The target was a DUF177 domain-containing protein from the Bacteroidota/Chlorobiota group.

Target sequence: MLKILVKGIKDGEYDIDISSPVSEIEGFFPEFFGDVRFRGKLRILGKRYTVEGIAECEAHLICDLSLEEYTETISVQISSSFYANNELYFSLKGISEELRETPEHIIHEDDKYIDISEDVRQELAIHLPMKRIAPHYRGKSFEDIYPQFSAERPKNAKNKEIDERWSALKKLKNKN

Starting nanobody (VHH), numbered sequentially along the chain: EVQLVESGGGLVQAGGSLRLSCVASGITSSILDAAWYRQPPGNERDWVATISENYTYYADSVKGRFTVSRDNAKNTLYLQMNSLEPEDTATYYCWDADEDIWGQGTLVTVSS

Co-folded model of the target and the binder:
Amino acid sequence: MLKILVKGIKDGEYDIDISSPVSEIEGFFPEFFGDVRFRGKLRILGKRYTVEGIAECEAHLICDLSLEEYTETISVQISSSFYANNELYFSLKGISEELRETPEHIIHEDDKYIDISEDVRQELAIHLPMKRIAPHYRGKSFEDIYPQFSAERPKNAKNKEIDERWSALKKLKNKN
Amino acid sequence: EVQLVESGGGLVQAGGSLRLSCVASGITSSILDAAWYRQPPGNERDWVATISENYTYYADSVKGRFTVSRDNAKNTLYLQMNSLEPEDTATYYCWDADEDIWGQGTLVTVSS
Repeated sequence: MLKILVKGIKDGEYDIDISSPVSEIEGFFPEFFGDVRFRGKLRILGKRYTVEGIAECEAHLICDLSLEEYTETISVQISSSFYANNELYFSLKGISEELRETPEHIIHEDDKYIDISEDVRQELAIHLPMKRIAPHYRGKSFEDIYPQFSAERPKNAKNKEIDERWSALKKLKNKN
Repeated sequence: EVQLVESGGGLVQAGGSLRLSCVASGITSSILDAAWYRQPPGNERDWVATISENYTYYADSVKGRFTVSRDNAKNTLYLQMNSLEPEDTATYYCWDADEDIWGQGTLVTVSS
């Protein structure tokens, strides 16, 4: 959990460097692994708390071109706002999360912690790359990586590769 | 039952140093999230420093002079107080966030 202990702390600006195993945060996408780390600032002004900084987490990805596995660090900007107000807190209690689309989190005035875990999880999820290219293939075309599919490739190169794949699969299936 | 016991208080001259300890008893796991507070004579309890697993905060009045630390093997929190001033005179309390409990306090007196 990416929680920040705030009880009793006076107005001001504070440096934050926290981490959590992704397994402790519900709903993290399976590509993410290890720890998620947040580094930034907490600002306290009266009953308002703002958290701004960078969250980072490693992800296991599969290259769209080569189908190899690789890892990449996903880094995202976080801007989370909290307002401690008991009246608002209890008036919103029992309302479904789909109906509580507000730009800031409403918390209880006696809460010891603020929690940025969900904001970090959501931001990391939407920043997973849609086009996934392993680092050493970046800037290369499909034909640069697989010359056997170029217009000048040998006439049997494609069929040989397919046959070899089917042969290997058949061996695994029959291995029992 | 978890209990907190502060120690290390005493009389010190201005510019001196003290190290406070807060020992947790009746706990099977480490103190993870905790804070130091102080109550000057005749005044309200005031926040001094917070320690968590990965971060520390300090009140502006003590920043650069006080350092909070933890020894998990001994279930002990420390407050190293350097360059003490007469305004630092107070009863110092540790607070455990998980159990929401306070120690009984240790008196620090800084003479001019």

Every structure and effect described here came from a computational prediction, and none was measured.

The first mutant carried E53Q in the binder's CDR2, where Glu53 had made no consistent contact with the target. The swap made predicted binding stronger. Gln53 lay against target Ile18 and hydrogen-bonded to the backbone of target Ser19. A neutral amide can donate a hydrogen bond and is easier than a carboxylate to place beside a hydrophobic residue, which probably explained the gain. This mutant became the baseline.

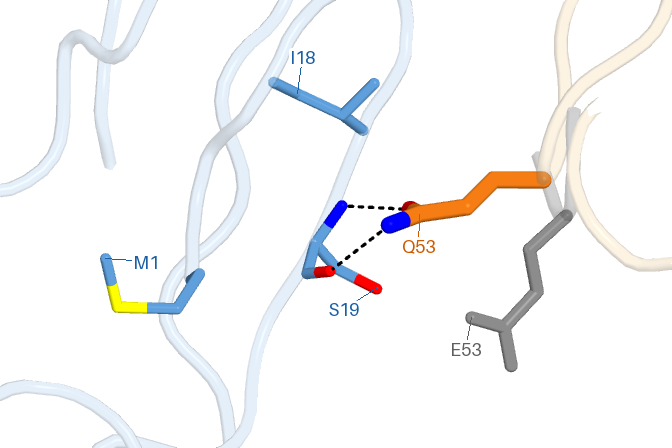
E53Q beside target Met1, Ile18 and Ser19, with the old side chain in gray, the new one in orange and target residues in blue. Only one of the repeated predictions is pictured each time, with dashes for its possible hydrogen bonds; a bond that most other predictions lack is treated as absent in the text.

W95I replaced a CDR3 tryptophan that rested against target Leu5, Lys7 and Lys112. With this swap, the complex was predicted to form far less readily. Ile95 found no lasting partner, binder Trp47 lost target Gly8, and binder Asp100 lost its salt bridge to target Lys7, although binder Tyr55 picked up target Asp17. Isoleucine was probably too small to span the leucine and the lysine stems as the indole had. Trp95 stayed.

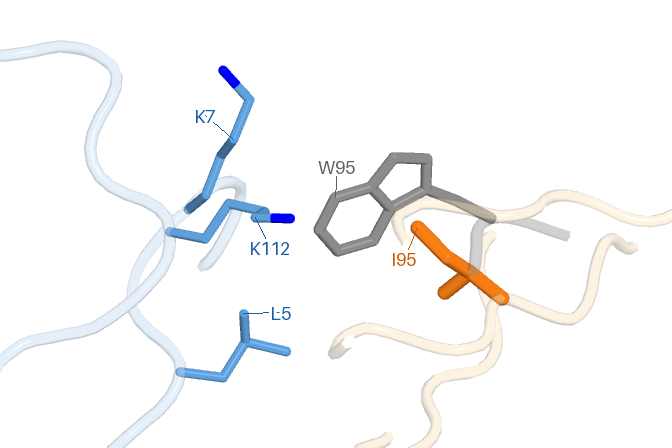
W95I with target Leu5, Lys7 and Lys112.

Y58V shortened a CDR2 residue that only grazed target Tyr14. The mutant was predicted to bind about as well as the baseline, and it was not adopted. Val58 kept the same marginal contact, suggesting that the aromatic ring had contributed little to the interface.

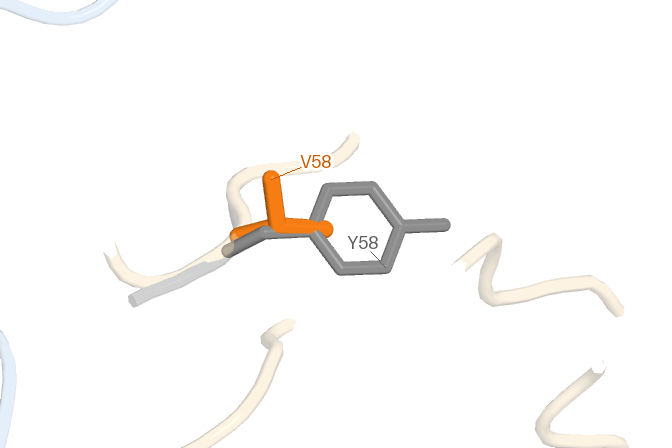
Y58V, with no target residue near enough to be drawn.

Next door, Y57R put a positive charge in place of a ring that contacted target Ile9, Tyr14, Ile16 and Leu42. The computed effect on binding was strongly unfavorable, and the swap was dropped. The mutant could not be placed reliably on the target, so its contacts were unknown. The cost of burying a charge in that largely hydrophobic patch was a plausible cause.

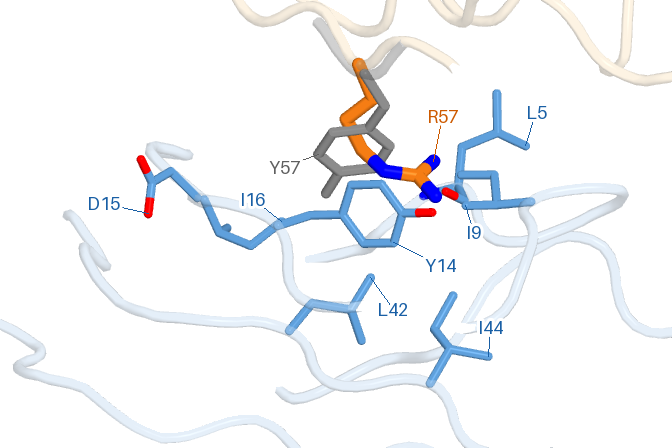
Y57R laid onto the earlier design's pose, among target residues including Ile9, Tyr14, Ile16 and Leu42.

A34W enlarged a CDR1 alanine that lay just within reach of target Leu5. Predicted affinity sank below the baseline, and Ala34 was retained. Despite its size, Trp34 made no stable contact with the target. The contacts did not explain the loss, though the indole may have crowded the binder's own side chains.

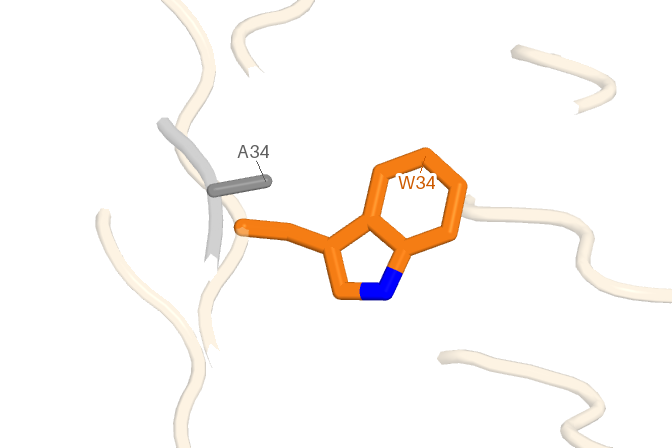
A34W, with no target residue close enough to show.

T50S removed a methyl group from a CDR2 threonine that sat against target Leu5 and Ile9. The modelled interface bound far worse. Ser50 only brushed target Leu5, and binder Ala97 also lost its packing on that leucine. The methyl apparently filled a small hydrophobic space that helped seat the binder around Leu5, so Thr50 was kept.

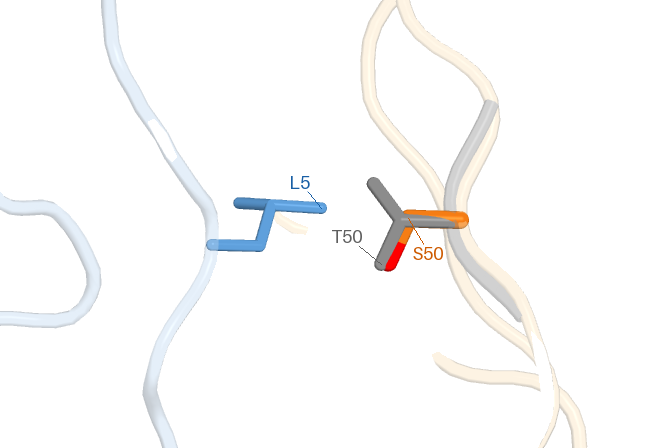
T50S beside target Leu5, with the old binder laid onto the new pose.

S52Q lengthened a CDR2 serine that had no regular partner on the target. The swap strengthened predicted binding and joined the baseline. Gln52 hydrogen-bonded to the backbone of target Lys3 and Leu5 and lay against Ile4 and Leu5. Binder Tyr37 gained target Gly8, binder Tyr55 traded target Ile18 for Asp17, and binder Tyr57 lost target Leu42. Glutamine probably had the reach to satisfy backbone groups along the target strand that serine had left unused.

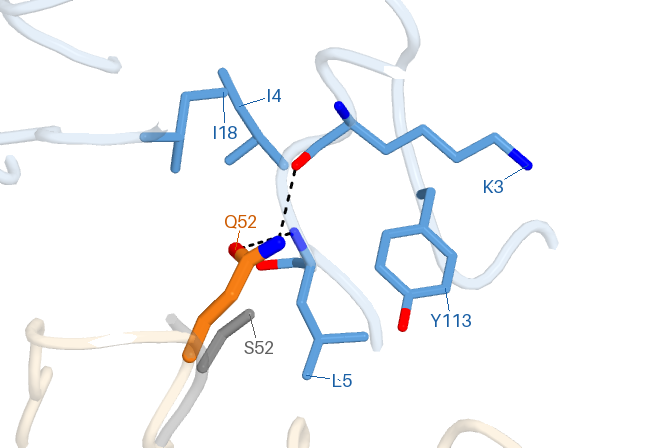
S52Q with target Lys3, Ile4, Leu5, Ile18 and Tyr113.

Q53Y put an aromatic ring where the binder's glutamine touched target Ile18 and bonded to the backbone of target Ser19. The complex was expected to form much less readily after the swap, so Gln53 remained. Tyr53 held neither contact, and binder Tyr37 lost its packing on target Gly8. The rigid ring probably could not bring a polar group to the backbone as the flexible glutamine had.

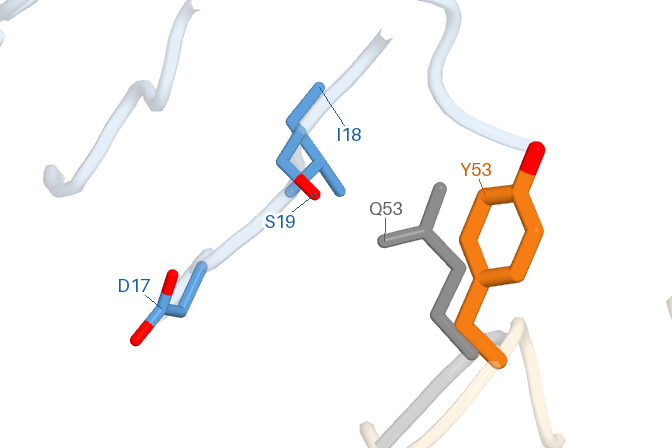
Q53Y beside target Asp17, Ile18 and Ser19.

A97K changed a CDR3 alanine that nestled against target Leu5 and used its own backbone to hydrogen-bond to target Lys112. The mutant was predicted to bind the target far worse and was set aside. No trustworthy arrangement of the complex emerged, leaving the cause uncertain. Lysine may have been too long for the space, and its charge may have been unwelcome near the target's lysines.

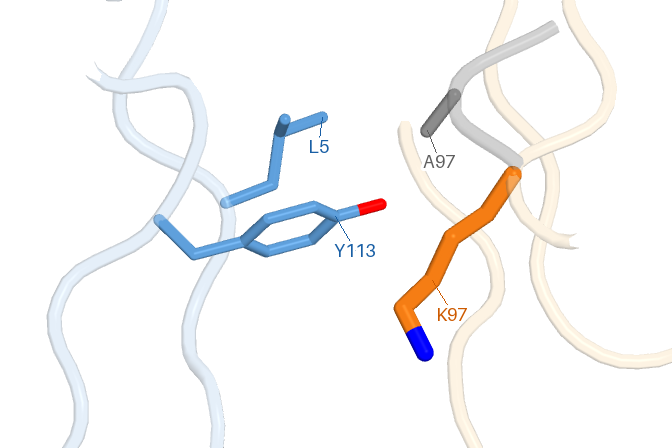
A97K with target Leu5 and Tyr113.

Q52T shortened the CDR2 glutamine that bonded to the backbone of target Lys3 and Leu5 and leaned on Ile4 and Leu5. Its effect on predicted binding was highly unfavorable. Thr52 kept only the packing on Leu5, and binder Gln53 lost its hold on target Ile18 and Ser19. Binder Asn54 picked up Ile18, while binder Tyr55 left target Asp17 for Ile4 and the Leu5 backbone. These shifts apparently could not replace the glutamines' hydrogen bonds, and Gln52 stayed.

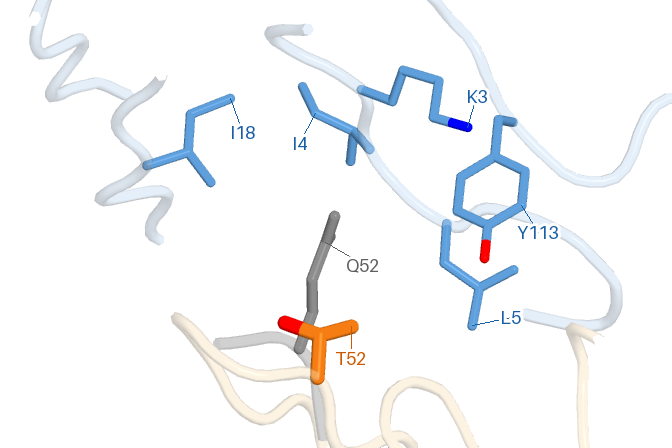
Q52T among target Lys3, Ile4, Leu5, Ile18 and Tyr113.

Y57L placed a smaller, aliphatic residue where the CDR2 tyrosine touched target Ile9, Tyr14 and Ile16. Predicted affinity rose above the baseline, and the swap was carried forward. Leu57 packed against target Tyr14 alone, while binder Tyr55 regained target Ile18. Leucine perhaps preserved the hydrophobic character that arginine had lacked while giving Tyr55 room to settle, although its own reduced contacts did not explain the gain.

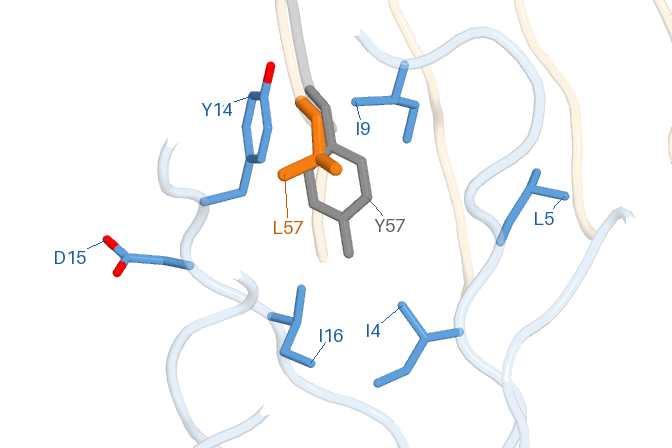
Y57L among target residues including Ile9, Tyr14 and Ile16.

N54D added a negative charge at a CDR2 position that only skimmed target Asp17. The modelled interface bound no differently, and Asn54 was left in place. Asp54 made no persistent contact. The position was probably peripheral enough for the new carboxylate to avoid the target's aspartate at little cost.

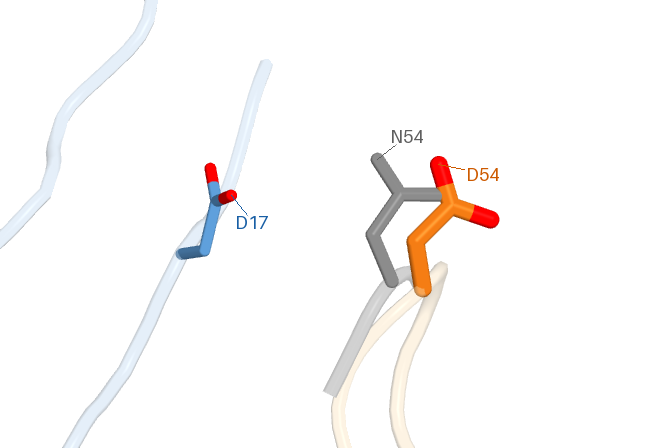
N54D beside target Asp17.

A97M introduced a long hydrophobic side chain at the CDR3 alanine, which still contacted target Leu5 and bonded through its backbone to target Lys112. The swap made predicted binding much weaker and was rejected. Met97 touched target Leu5 and Tyr113, but the Lys112 bond disappeared. Binder Asp33 lost both its hydrogen bond and its packing with Tyr113, and binder Tyr37 lost target Gly8. The added bulk seemed to displace more useful interactions than it supplied.

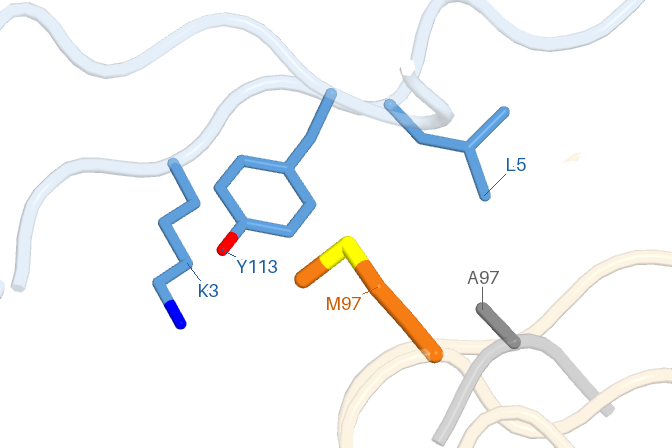
A97M with target Lys3, Leu5 and Tyr113.

D33N neutralized the CDR1 aspartate that lay against target Tyr113 and hydrogen-bonded to it. The complex was predicted to form about as readily as before, and the baseline kept Asp33. Asn33 retained the hydrogen bond without the packing, binder Asp98 gained a bond to the same tyrosine, and binder Tyr37 lost target Gly8. Hydrogen bonding therefore appeared to matter more than charge at this position.

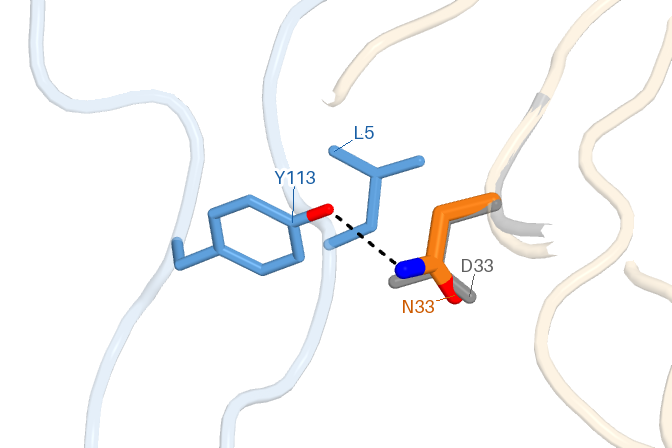
D33N beside target Leu5 and Tyr113.

D98E extended a CDR3 aspartate that had only glancing contact with target Lys112. The mutant was expected to bind about equally well and was not taken forward. Glu98 remained just as loosely associated with the lysine, so the extra reach apparently offered no useful salt bridge.

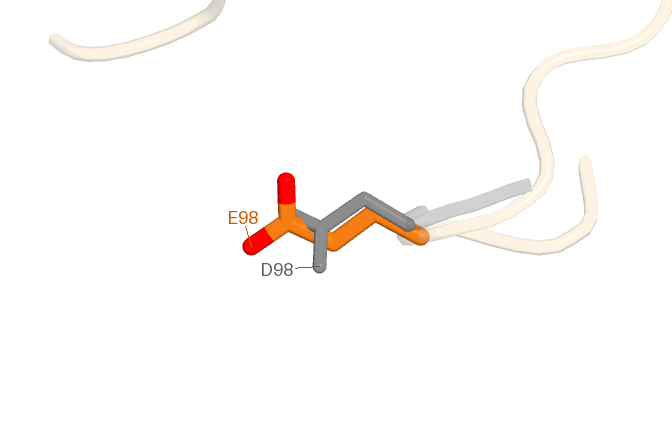
D98E, with no target residue within drawing distance.

A97Q exchanged the CDR3 alanine, with its contacts to target Leu5 and Lys112, for a longer, neutral polar residue. The computed effect on binding was unfavorable. Gln97 gave up those contacts to pack against and hydrogen-bond to target Tyr113, while binder Asp33 and Tyr37 lost their packing on target Tyr113 and Gly8, respectively. The loss was milder than with lysine or methionine, but setbacks across such different chemistries pointed to size as the shared problem. Ala97 stayed.

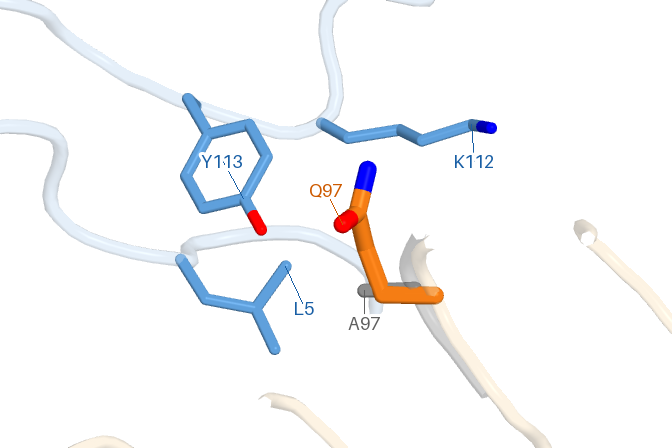
A97Q with target Leu5, Lys112 and Tyr113.

Q52I put a branched hydrophobic residue in place of the CDR2 amide that bonded to the backbone of target Lys3 and Leu5. Predicted affinity fell far below the baseline, and the swap was discarded. The binder's placement was too uncertain for contacts to be assigned. Taken with serine and threonine, isoleucine suggested that this site needed both length and a hydrogen-bonding tip.

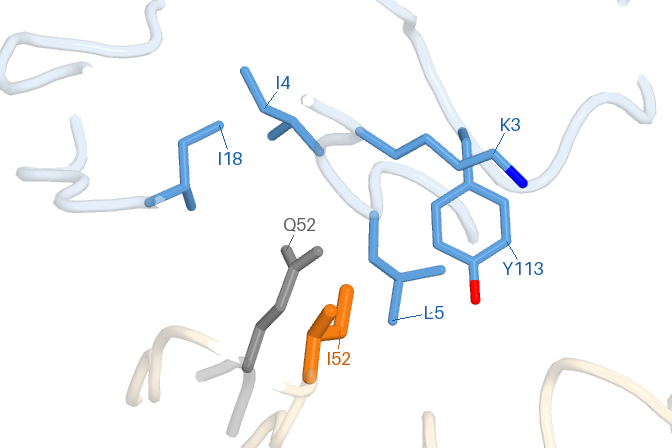
Q52I near target Lys3, Ile4, Leu5, Ile18 and Tyr113.

D100G removed a CDR3 side chain that had formed a salt bridge with target Lys7 in the starting design but by now only grazed target Lys112. The modelled interface bound much as before, and Asp100 was retained. Gly100 kept the same faint contact, suggesting that the carboxylate contributed little in this baseline.

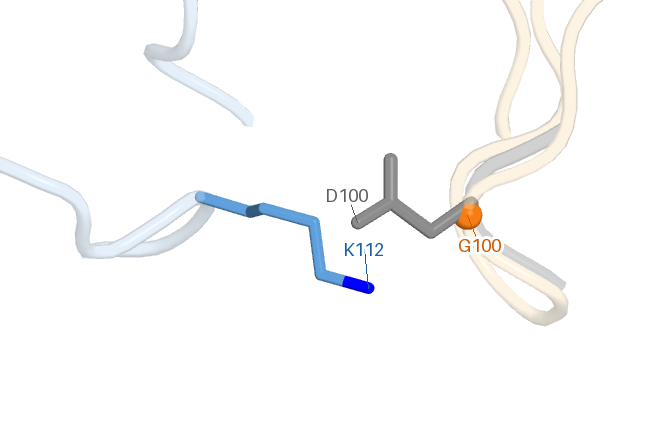
D100G beside target Lys112.

The best design combined E53Q, S52Q and Y57L, all in CDR2. It was predicted to bind far better than the starting nanobody, and its interface was modelled with confidence.

Final sequence: EVQLVESGGGLVQAGGSLRLSCVASGITSSILDAAWYRQPPGNERDWVATIQQNYTLYADSVKGRFTVSRDNAKNTLYLQMNSLEPEDTATYYCWDADEDIWGQGTLVTVSS

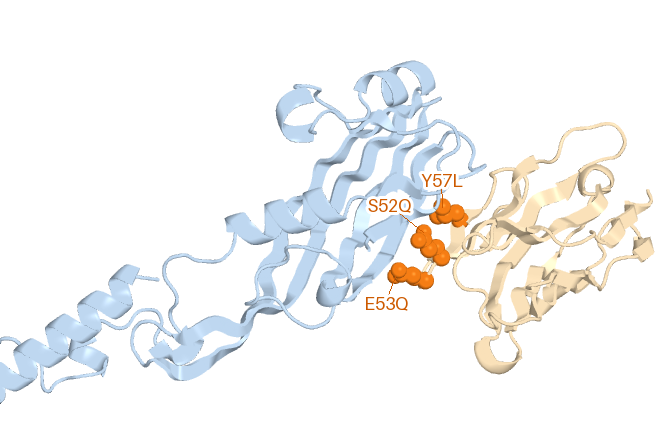
The whole final complex, with the target in pale blue, the binder in pale orange and the side chains that differ from the start as orange spheres.

Overall, the predictions favored a binder that met the backbone of the target's strands with long, neutral amides. Binder Gln52 served target Lys3 and Leu5, and binder Gln53 served target Ser19 while resting on Ile18. Around target Leu5, they favored a close fit from the binder's broad Trp95 ring, the methyl of Thr50 and a small Ala97, whose backbone bonded to target Lys112. Opposite target Tyr14, a moderately sized hydrophobic residue did best at binder position 57, and either aspartate or asparagine at position 33 supplied a hydrogen bond to target Tyr113. Binder framework residues Tyr37, Asp46 and Trp47 covered the target loop from Lys7 to Lys10, including a salt bridge from Asp46 to Lys10, but no swap tested them.

The predictions argued against enlarging binder Ala97 or placing tryptophan at 34, trimming Thr50 or Trp95, using short or branched residues at 52, putting an acid or an aromatic ring at 53, and introducing arginine at 57. The swaps tried at the binder's peripheral positions 54, 58, 98 and 100 made little predicted difference.